# Shaping a nanobody against a DUF4288 protein

The target is a DUF4288 domain-containing protein from Desulfobulbales. Its binding site combines helices, strands and loops, with charged side chains set among nonpolar ones.

Target sequence: MNSYYFRLEVEPQVENPVIAHVSRAVAHAWVLSADIDEARNVAFRFLKSDHWEVTEEKDAYLLTPERIDELKTEELSHYQAAQSEGIHVKFYYWHRSE

Starting nanobody (VHH): EVQVVESGGGLVQPGGSLRLSCAASGFTFSSSSSRMAWYRQAPGNQHERVAIIADLDFQLYPDSVKGRFTISRDNAKNTGYLQMNSLKSEDTAVYYCARRGYRGLFDSDKSYWGQGTQVTVSS

In silico complex, binder last:
């Protein structure tokens, strides 16, 4: 099992409870998987199940031991959550215009 | 406050089956698109997630239980289930249902855990 990181731009679908207030978001995903293609599929299906459409993949890579050692406290906590859960996602939202 | 209550655990021989239930308590049942998961913990071990279910038929299982365990839910009853087949001694643990929170602008993600139900697989 390997750990993969994805940074994905996403938009809420009509069924998403945040649709009225959020125009788009960035999803950071930490995924346990055998390979990056399987990991990407899991991340995309997970986001779709939460009513997000992936509009762009900004970044995707294997978390090597060196990269894990460089994680700061918050990032490390997200990585660790994925270790026990298989996938962990953190969102950063853009609110609809004012 | 939302709470979850697990039931259906017990003693079973290897190769046997059990069906665990996860019912919400302390609130009026309503339909939801929220995620639900089952975890287990044996003495001296960390939690392991053994199943998750979400909308659009999303399901995920670790290799240790894939093909033997099946998560399901009945949204009208706000109740989840874990069907466990071909049970092994390694499956002996306390099983917990976790309901991951509804996402809204004013709500944070929350996980609500029950007190657990013991599953013991022994000859």
């Amino acid at each position: 099992m390997n750990s993969y990181y994805f940074r994905l731009e996403v938009e809420p679908q009509v069924e998403n409870p945040v649709i009225a207030h959020v125009s788009r978001a960035v999803a950071h995903a930490w995924v346990l998987s055998a390979d990056i293609d399987e990991a990407r599929n899991v991340a995309f299906r997970f986001l779709k199940s939460d009513h997000w459409e992936v509009t762009e993949e900004k970044d995707a890579y294997l978390l090597t031991p060196e990269r894990i050692d460089e994680l700061k406290t918050e990032e490390l906590s997200h990585y660790q959550a994925a270790q026990s859960e298989g996938i962990h996602v953190k969102f950063y939202y853009w609110h609809r215009s004012e | 406050e939302v709470q979850v209550v697990e039931s259906g655990g017990g003693l079973v021989q290897p190769g046997g089956s059990l069906r665990l239930s996860c019912a919400a308590s302390g609130f009026t049942f309503s339909s939801s698109s929220s995620r639900m998961a089952w975890y287990r913990q044996a003495p001296g071990n960390q939690h392991e997630r053994v199943a998750i279910i979400a909308d659009l038929d999303f399901q995920l299982y670790p290799d240790s239980v894939k093909g033997r365990f099946t998560i399901s839910r009945d949204n009208a009853k706000n109740t989840g289930y874990l069907q466990m087949n071909s049970l092994k001694s390694e499956d002996t643990a306390v099983y917990y249902c976790a309901r991951r929170g509804y996402r809204g602008l004013f709500d944070s993600d929350k996980s609500y855990w029950g007190q657990g139900t013991q599953v013991t697989v022994s000859s």

All structures and binding effects described here are computed, not measured. Numbering runs sequentially along each chain and follows no antibody scheme. Target residues are labelled as such, and all others belong to the binder.

At the start, the CDR2 loop lays L56, F58 and L60 along the target helix spanning V42 to S49, with R35 of CDR1 alongside. Framework residues Y39 and R49 hold target E85, as does R100 of CDR3. Each step edits the parent, meaning the best design so far, and is compared with it.

## The CDR loops and their footing

The first step, L105->F, is predicted to make the binder more potent than the parent at binding the target. In CDR3, leucine only grazes target V18, H21, V22 and H95, whereas phenylalanine settles against both valines and H95. The larger ring probably fills this patch better, outweighing the loss of the salt bridge from R100 to target E85. The edit is carried forward.

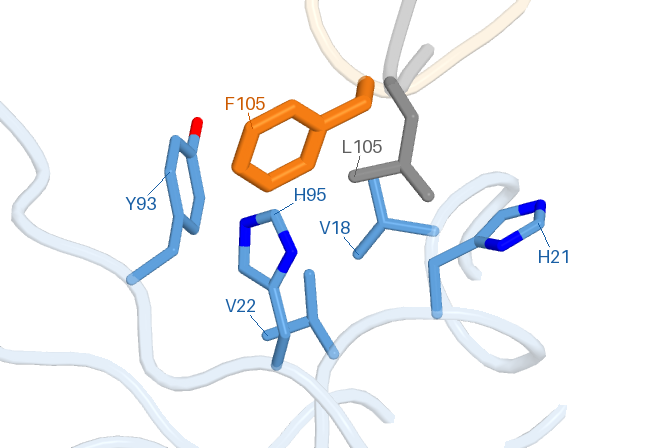
L105->F, with the old side chain in gray, the new one in orange, and target V18, H21, V22, Y93 and H95 in blue. The close-ups each come from a single predicted structure, whose polar contacts are dashed; the discussion ignores those that don't recur across predictions.

With Q59->I in CDR2, the modelled association with the target seems to deteriorate. Both side chains merely brush target R45, and R49 gains a hydrogen bond to the backbone of target I87. These contacts do not explain the decline. The parent stays.

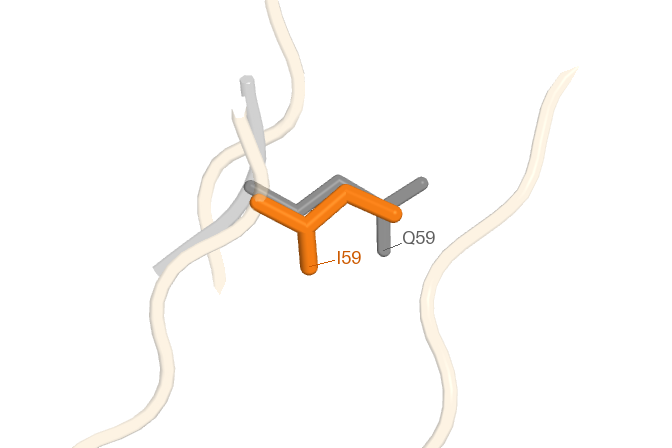
Q59->I, with no target residue near enough to be drawn.

If R35->L is engineered into CDR1, the target is expected to find the binder a far looser partner. Arginine lies against target F46 and D50 and forms a salt bridge with the latter, while the leucine variant has no reliable docking position. Leucine could offer a greasy surface to the ring, but presumably lacks the reach and charge to serve both neighbours. R35 is kept.

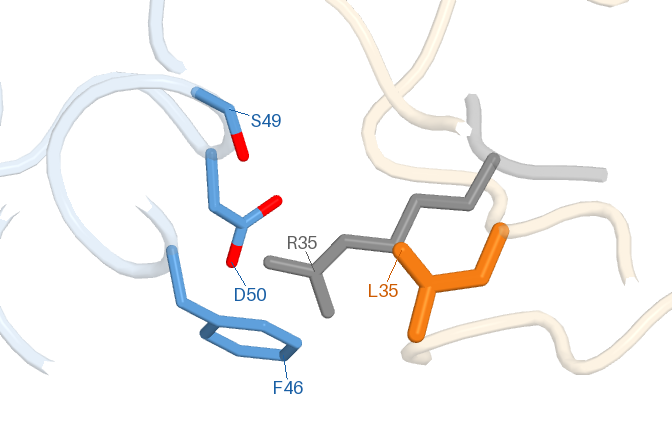
R35->L beside target F46, S49 and D50.

Together, S34->N in CDR1 and S111->Y in CDR3 may render the binder more potent, according to the prediction. Neither position has a lasting target contact before or after. Elsewhere, R103 now rests on target P17 and hydrogen-bonds to the backbone of target D50, and D107 gains a salt bridge with target K90. The effect may come through loop shape, though neither edit can be credited alone. Both join the parent.

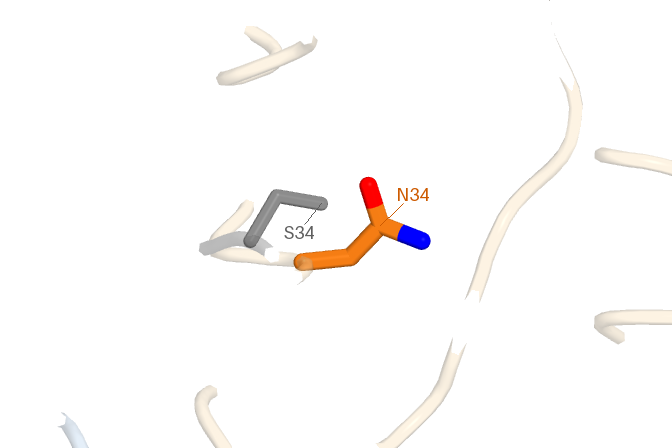
S34->N, with no target residue close enough to show.

## CDR2 along the helix

With L56->E, the predicted association deteriorates sharply. Leucine leans on target K48, and although glutamate might seem a natural partner for lysine, no convincing complex emerges. A lysine has a long hydrocarbon stem beneath its charge, and that may be what this position uses. The parent keeps L56.

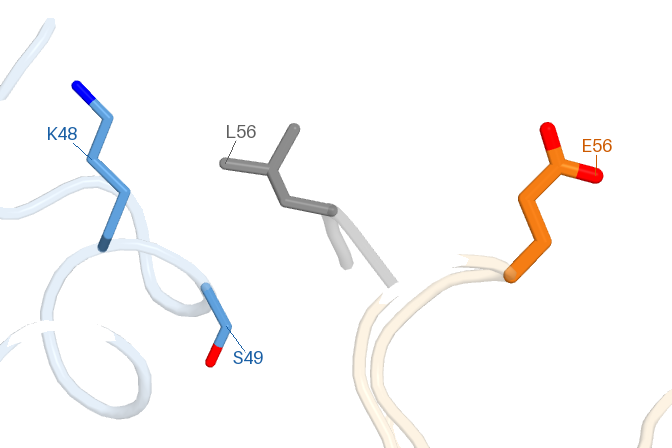
L56->E laid onto the parent's pose, near target K48 and S49.

Put L60->N into the binder, and the target is predicted to find it a much looser partner. Leucine makes a nonpolar contact with target V42, and the asparagine variant cannot be placed with confidence. An amide likely pays to shed its water here and gets no hydrogen bond from the valine side chain in return. The edit is dropped.

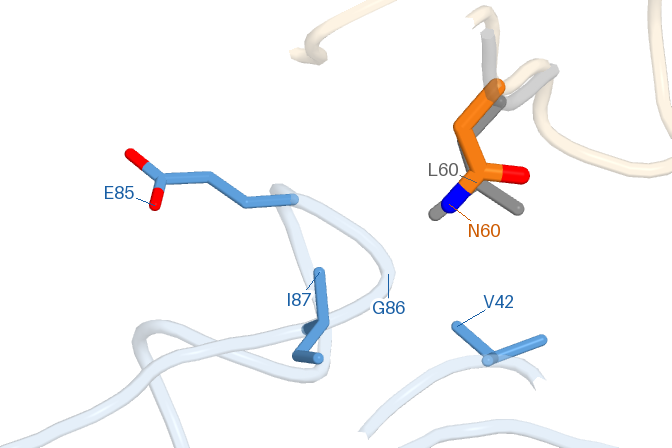
L60->N laid onto the parent's pose, near target V42, E85, G86 and I87.

## CDR3 at the strands

F106->S is predicted to leave the binder about as potent as the parent. Phenylalanine sits against target Y93 and H95, while serine just skims Y93. Losing a whole ring at so little cost suggests that this aromatic contact is dispensable. With no clear gain, F106 stays.

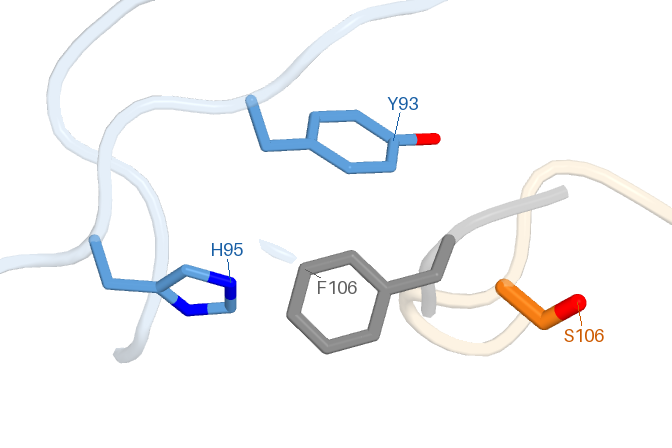
F106->S beside target Y93 and H95.

With D107->T, the computed association seems to worsen greatly. Aspartate forms a salt bridge with target K90, but threonine finds no steady partner, and the binder docks differently. The charge pair may help set the orientation of the whole nanobody, so that losing it costs more than a local contact. D107 remains.

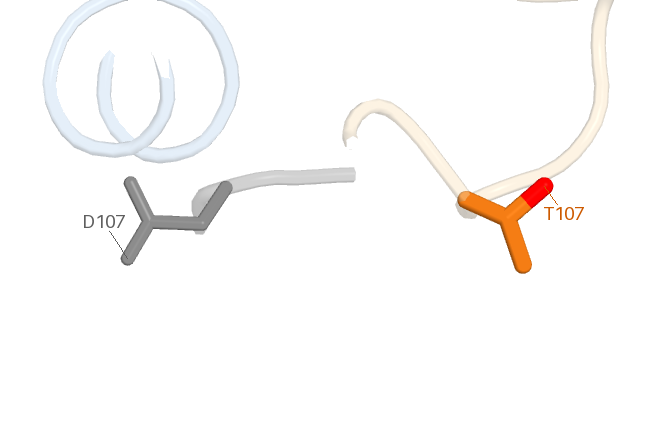
D107->T with the parent laid onto the new pose and no target residue in drawing range.

## Between helix and strands

If A54->S is built into CDR2, the target is expected to find a far looser partner. Alanine lightly touches target S49, and serine leaves the binder without a dependable pose. The added hydroxyl may be awkward in a tight space, but so faint a contact hardly explains the size of the loss. A54 is retained.

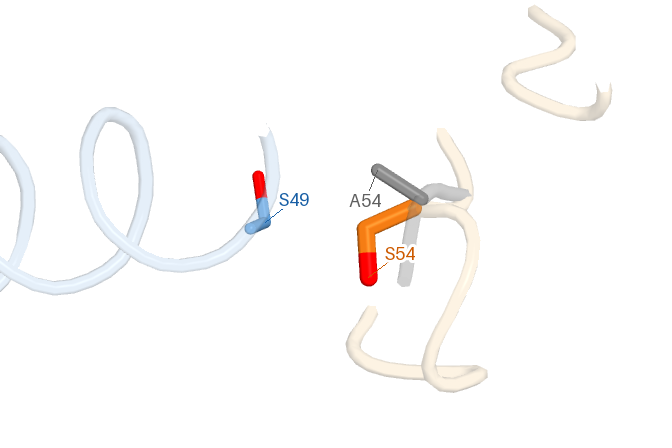
A54->S laid onto the parent's pose, next to target S49.

R35->V is predicted to render the binder far less potent. The parent's arginine covers target F46 and pairs with target D50, and with valine no trustworthy arrangement is found. As with leucine, a shorter, uncharged side chain apparently cannot do both jobs. The parent is unchanged.

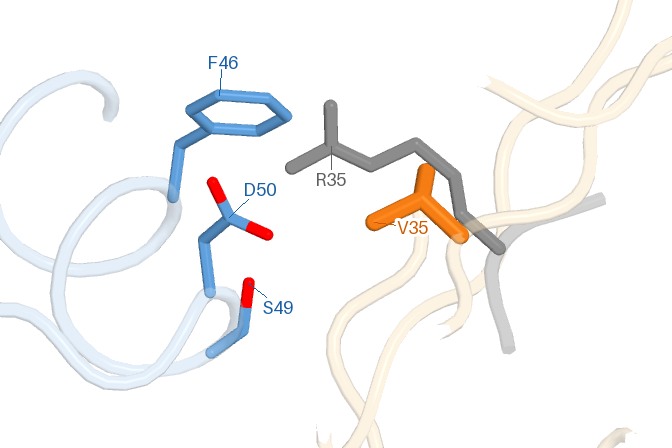
R35->V beside target F46, S49 and D50.

With D107->Y, the modelled association falls off steeply. Tyrosine removes the charge that pairs with target K90, and the binder's placement becomes uncertain. Small threonine and large tyrosine both fare badly, which points to the missing charge more than to size. The edit is set aside.

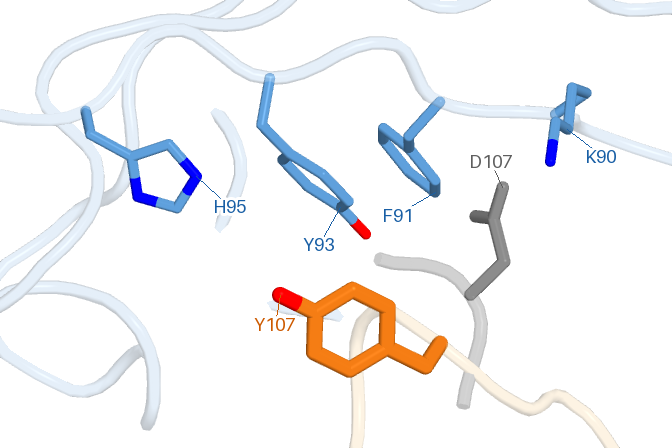
D107->Y near target K90, F91, Y93 and H95.

## Across CDR2 and CDR3

If Q59->I is engineered into the current parent, the target is predicted to find it a tighter partner. Either residue still only brushes target R45, but framework D63 now rests against target M1. The same edit was unfavourable before N34 and Y111 arrived, so its effect seems to depend on the rest of the binder in a way the local contacts do not explain. This time I59 is carried forward.

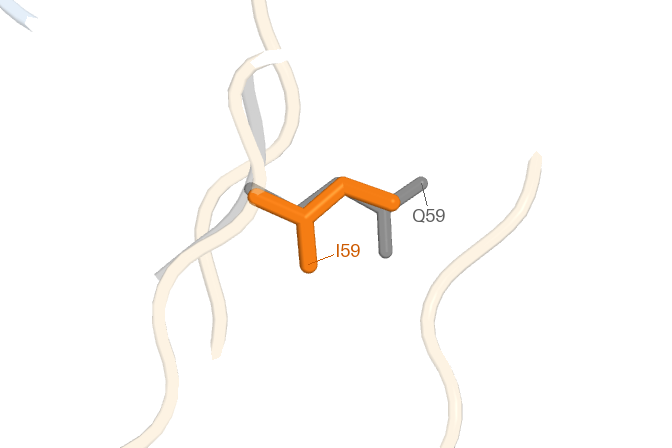
Q59->I, with no target residue close enough to appear.

R100->K and D107->V together may make the binder far less potent, by prediction. In the parent, R100 forms a salt bridge with target D50 and D107 with target K90, while the double variant has no credible binding mode. The other edits at 107 suggest that valine could account for the loss, leaving open whether lysine can replace R100. Neither edit is kept.

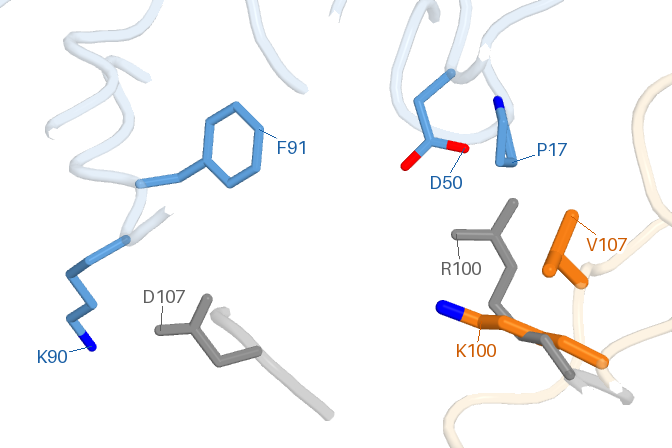
R100->K and D107->V laid onto the parent's pose, with target P17, D50, K90 and F91.

With F105->L, the predicted association deteriorates markedly. Phenylalanine presses on target V18 and H21, and leucine keeps only the histidine. The binder shifts, and R103 loses its hydrogen bonds to target N16 and the target D50 backbone, along with its packing on D50. The ring probably helps seat the surrounding stretch of CDR3, and it stays.

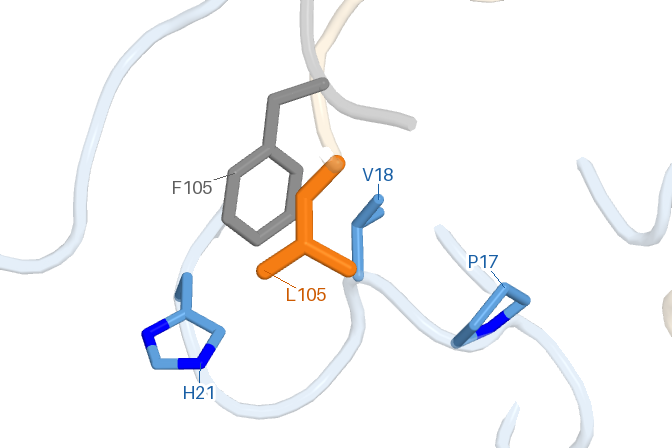
F105->L beside target P17, V18 and H21.

Given L56->F, the target is expected to find the binder an essentially unchanged partner. Phenylalanine keeps leucine's contact with target K48 and adds target H51, while D55 gains packing on target S49. However, R103 gives up its hydrogen bond to target N16 and its packing on target D50. The gains and losses may cancel, and L56 remains.

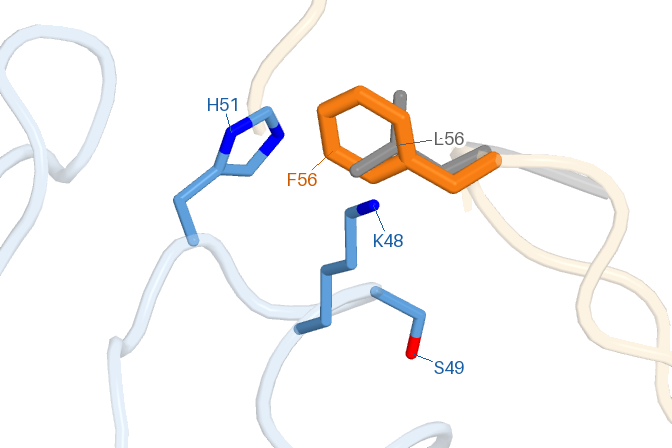
L56->F beside target K48, S49 and H51.

G101->V in CDR3 is predicted to render the binder more potent than the parent. Neither residue holds a steady contact with the target, so the interface offers no direct explanation. Valine allows fewer backbone shapes than glycine and might steady the loop. The edit joins the parent.

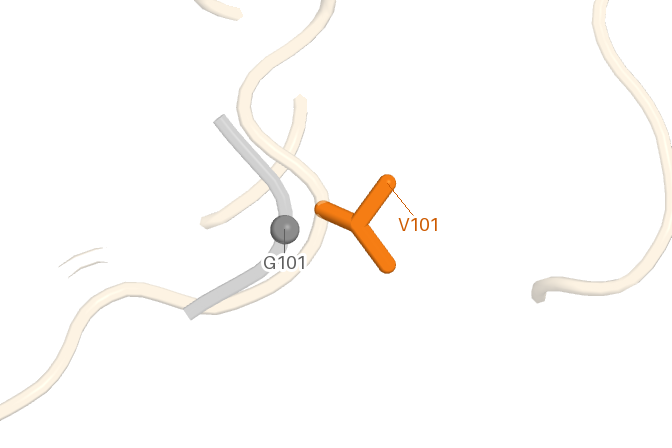
G101->V, with no target residue near enough to show.

## CDR2 beside target F46 and V42

With I52->Y, the computed association seems to weaken severely. Isoleucine only just reaches target F46, and the tyrosine variant finds no well-defined position on the target. A light contact need not mean spare room, and the larger ring may crowd the target or the binder's own loops. I52 is kept.

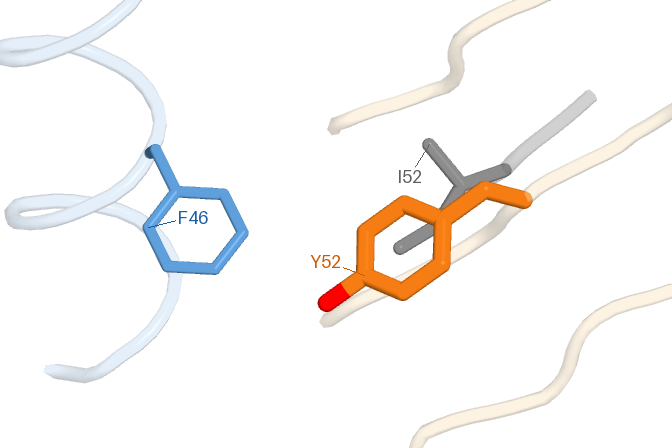
I52->Y next to target F46.

If L60->Q is introduced, the target is predicted to find the binder a much looser partner. Leucine nestles against target V42 and G86, whereas glutamine yields no reliable complex. Glutamine is longer than asparagine yet also fares badly, suggesting that polarity is the trouble. L60 stays.

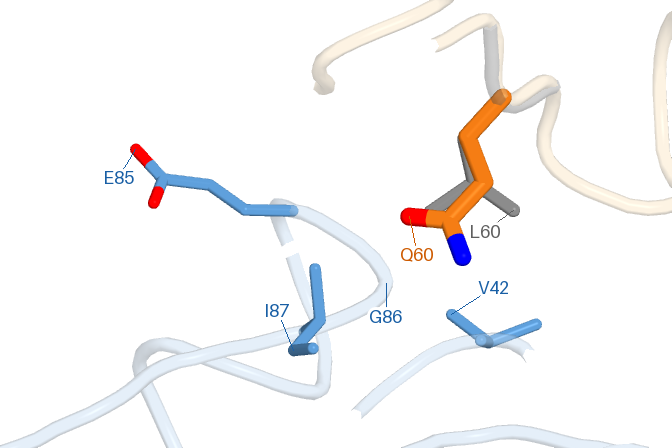
L60->Q laid onto the parent's pose, near target V42, E85, G86 and I87.

## The whole interface

The best design carries S34->N, Q59->I, G101->V, L105->F and S111->Y, and is predicted to bind far better than the start, with a confidently modelled interface.

Final sequence: EVQVVESGGGLVQPGGSLRLSCAASGFTFSSSSNRMAWYRQAPGNQHERVAIIADLDFILYPDSVKGRFTISRDNAKNTGYLQMNSLKSEDTAVYYCARRVYRGFFDSDKYYWGQGTQVTVSS

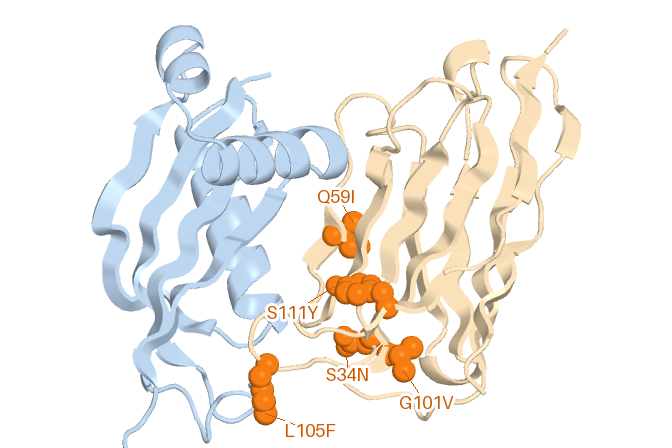
The final complex, with the target in pale blue, the binder in pale orange and the side chains that differ from the start as orange spheres.

The predictions favor a binder that answers the target's charges. That means arginine at 35, lying on target F46 and pairing with target D50, and aspartate at 107 for target K90. R100 and R103 also converge on target D50, Y39 and R49 hold target E85, and F58 spans the helix, though no step isolates their contributions.

They also favor nonpolar packing: leucine at 60 against target V42 and G86, leucine or phenylalanine at 56 against target K48, and phenylalanine at 105 against target P17, V18 and H21. The ring at 106 appears optional. With little or no direct contact, V101, the pairing of N34 with Y111, and I59 once that pair is present all improve predicted binding.

The edits to avoid, by the same predictions, are those that remove the charge at 35 or 107, put an acid at 56 or an amide at 60, shrink 105 to leucine, or enlarge I52 to tyrosine or A54 to serine.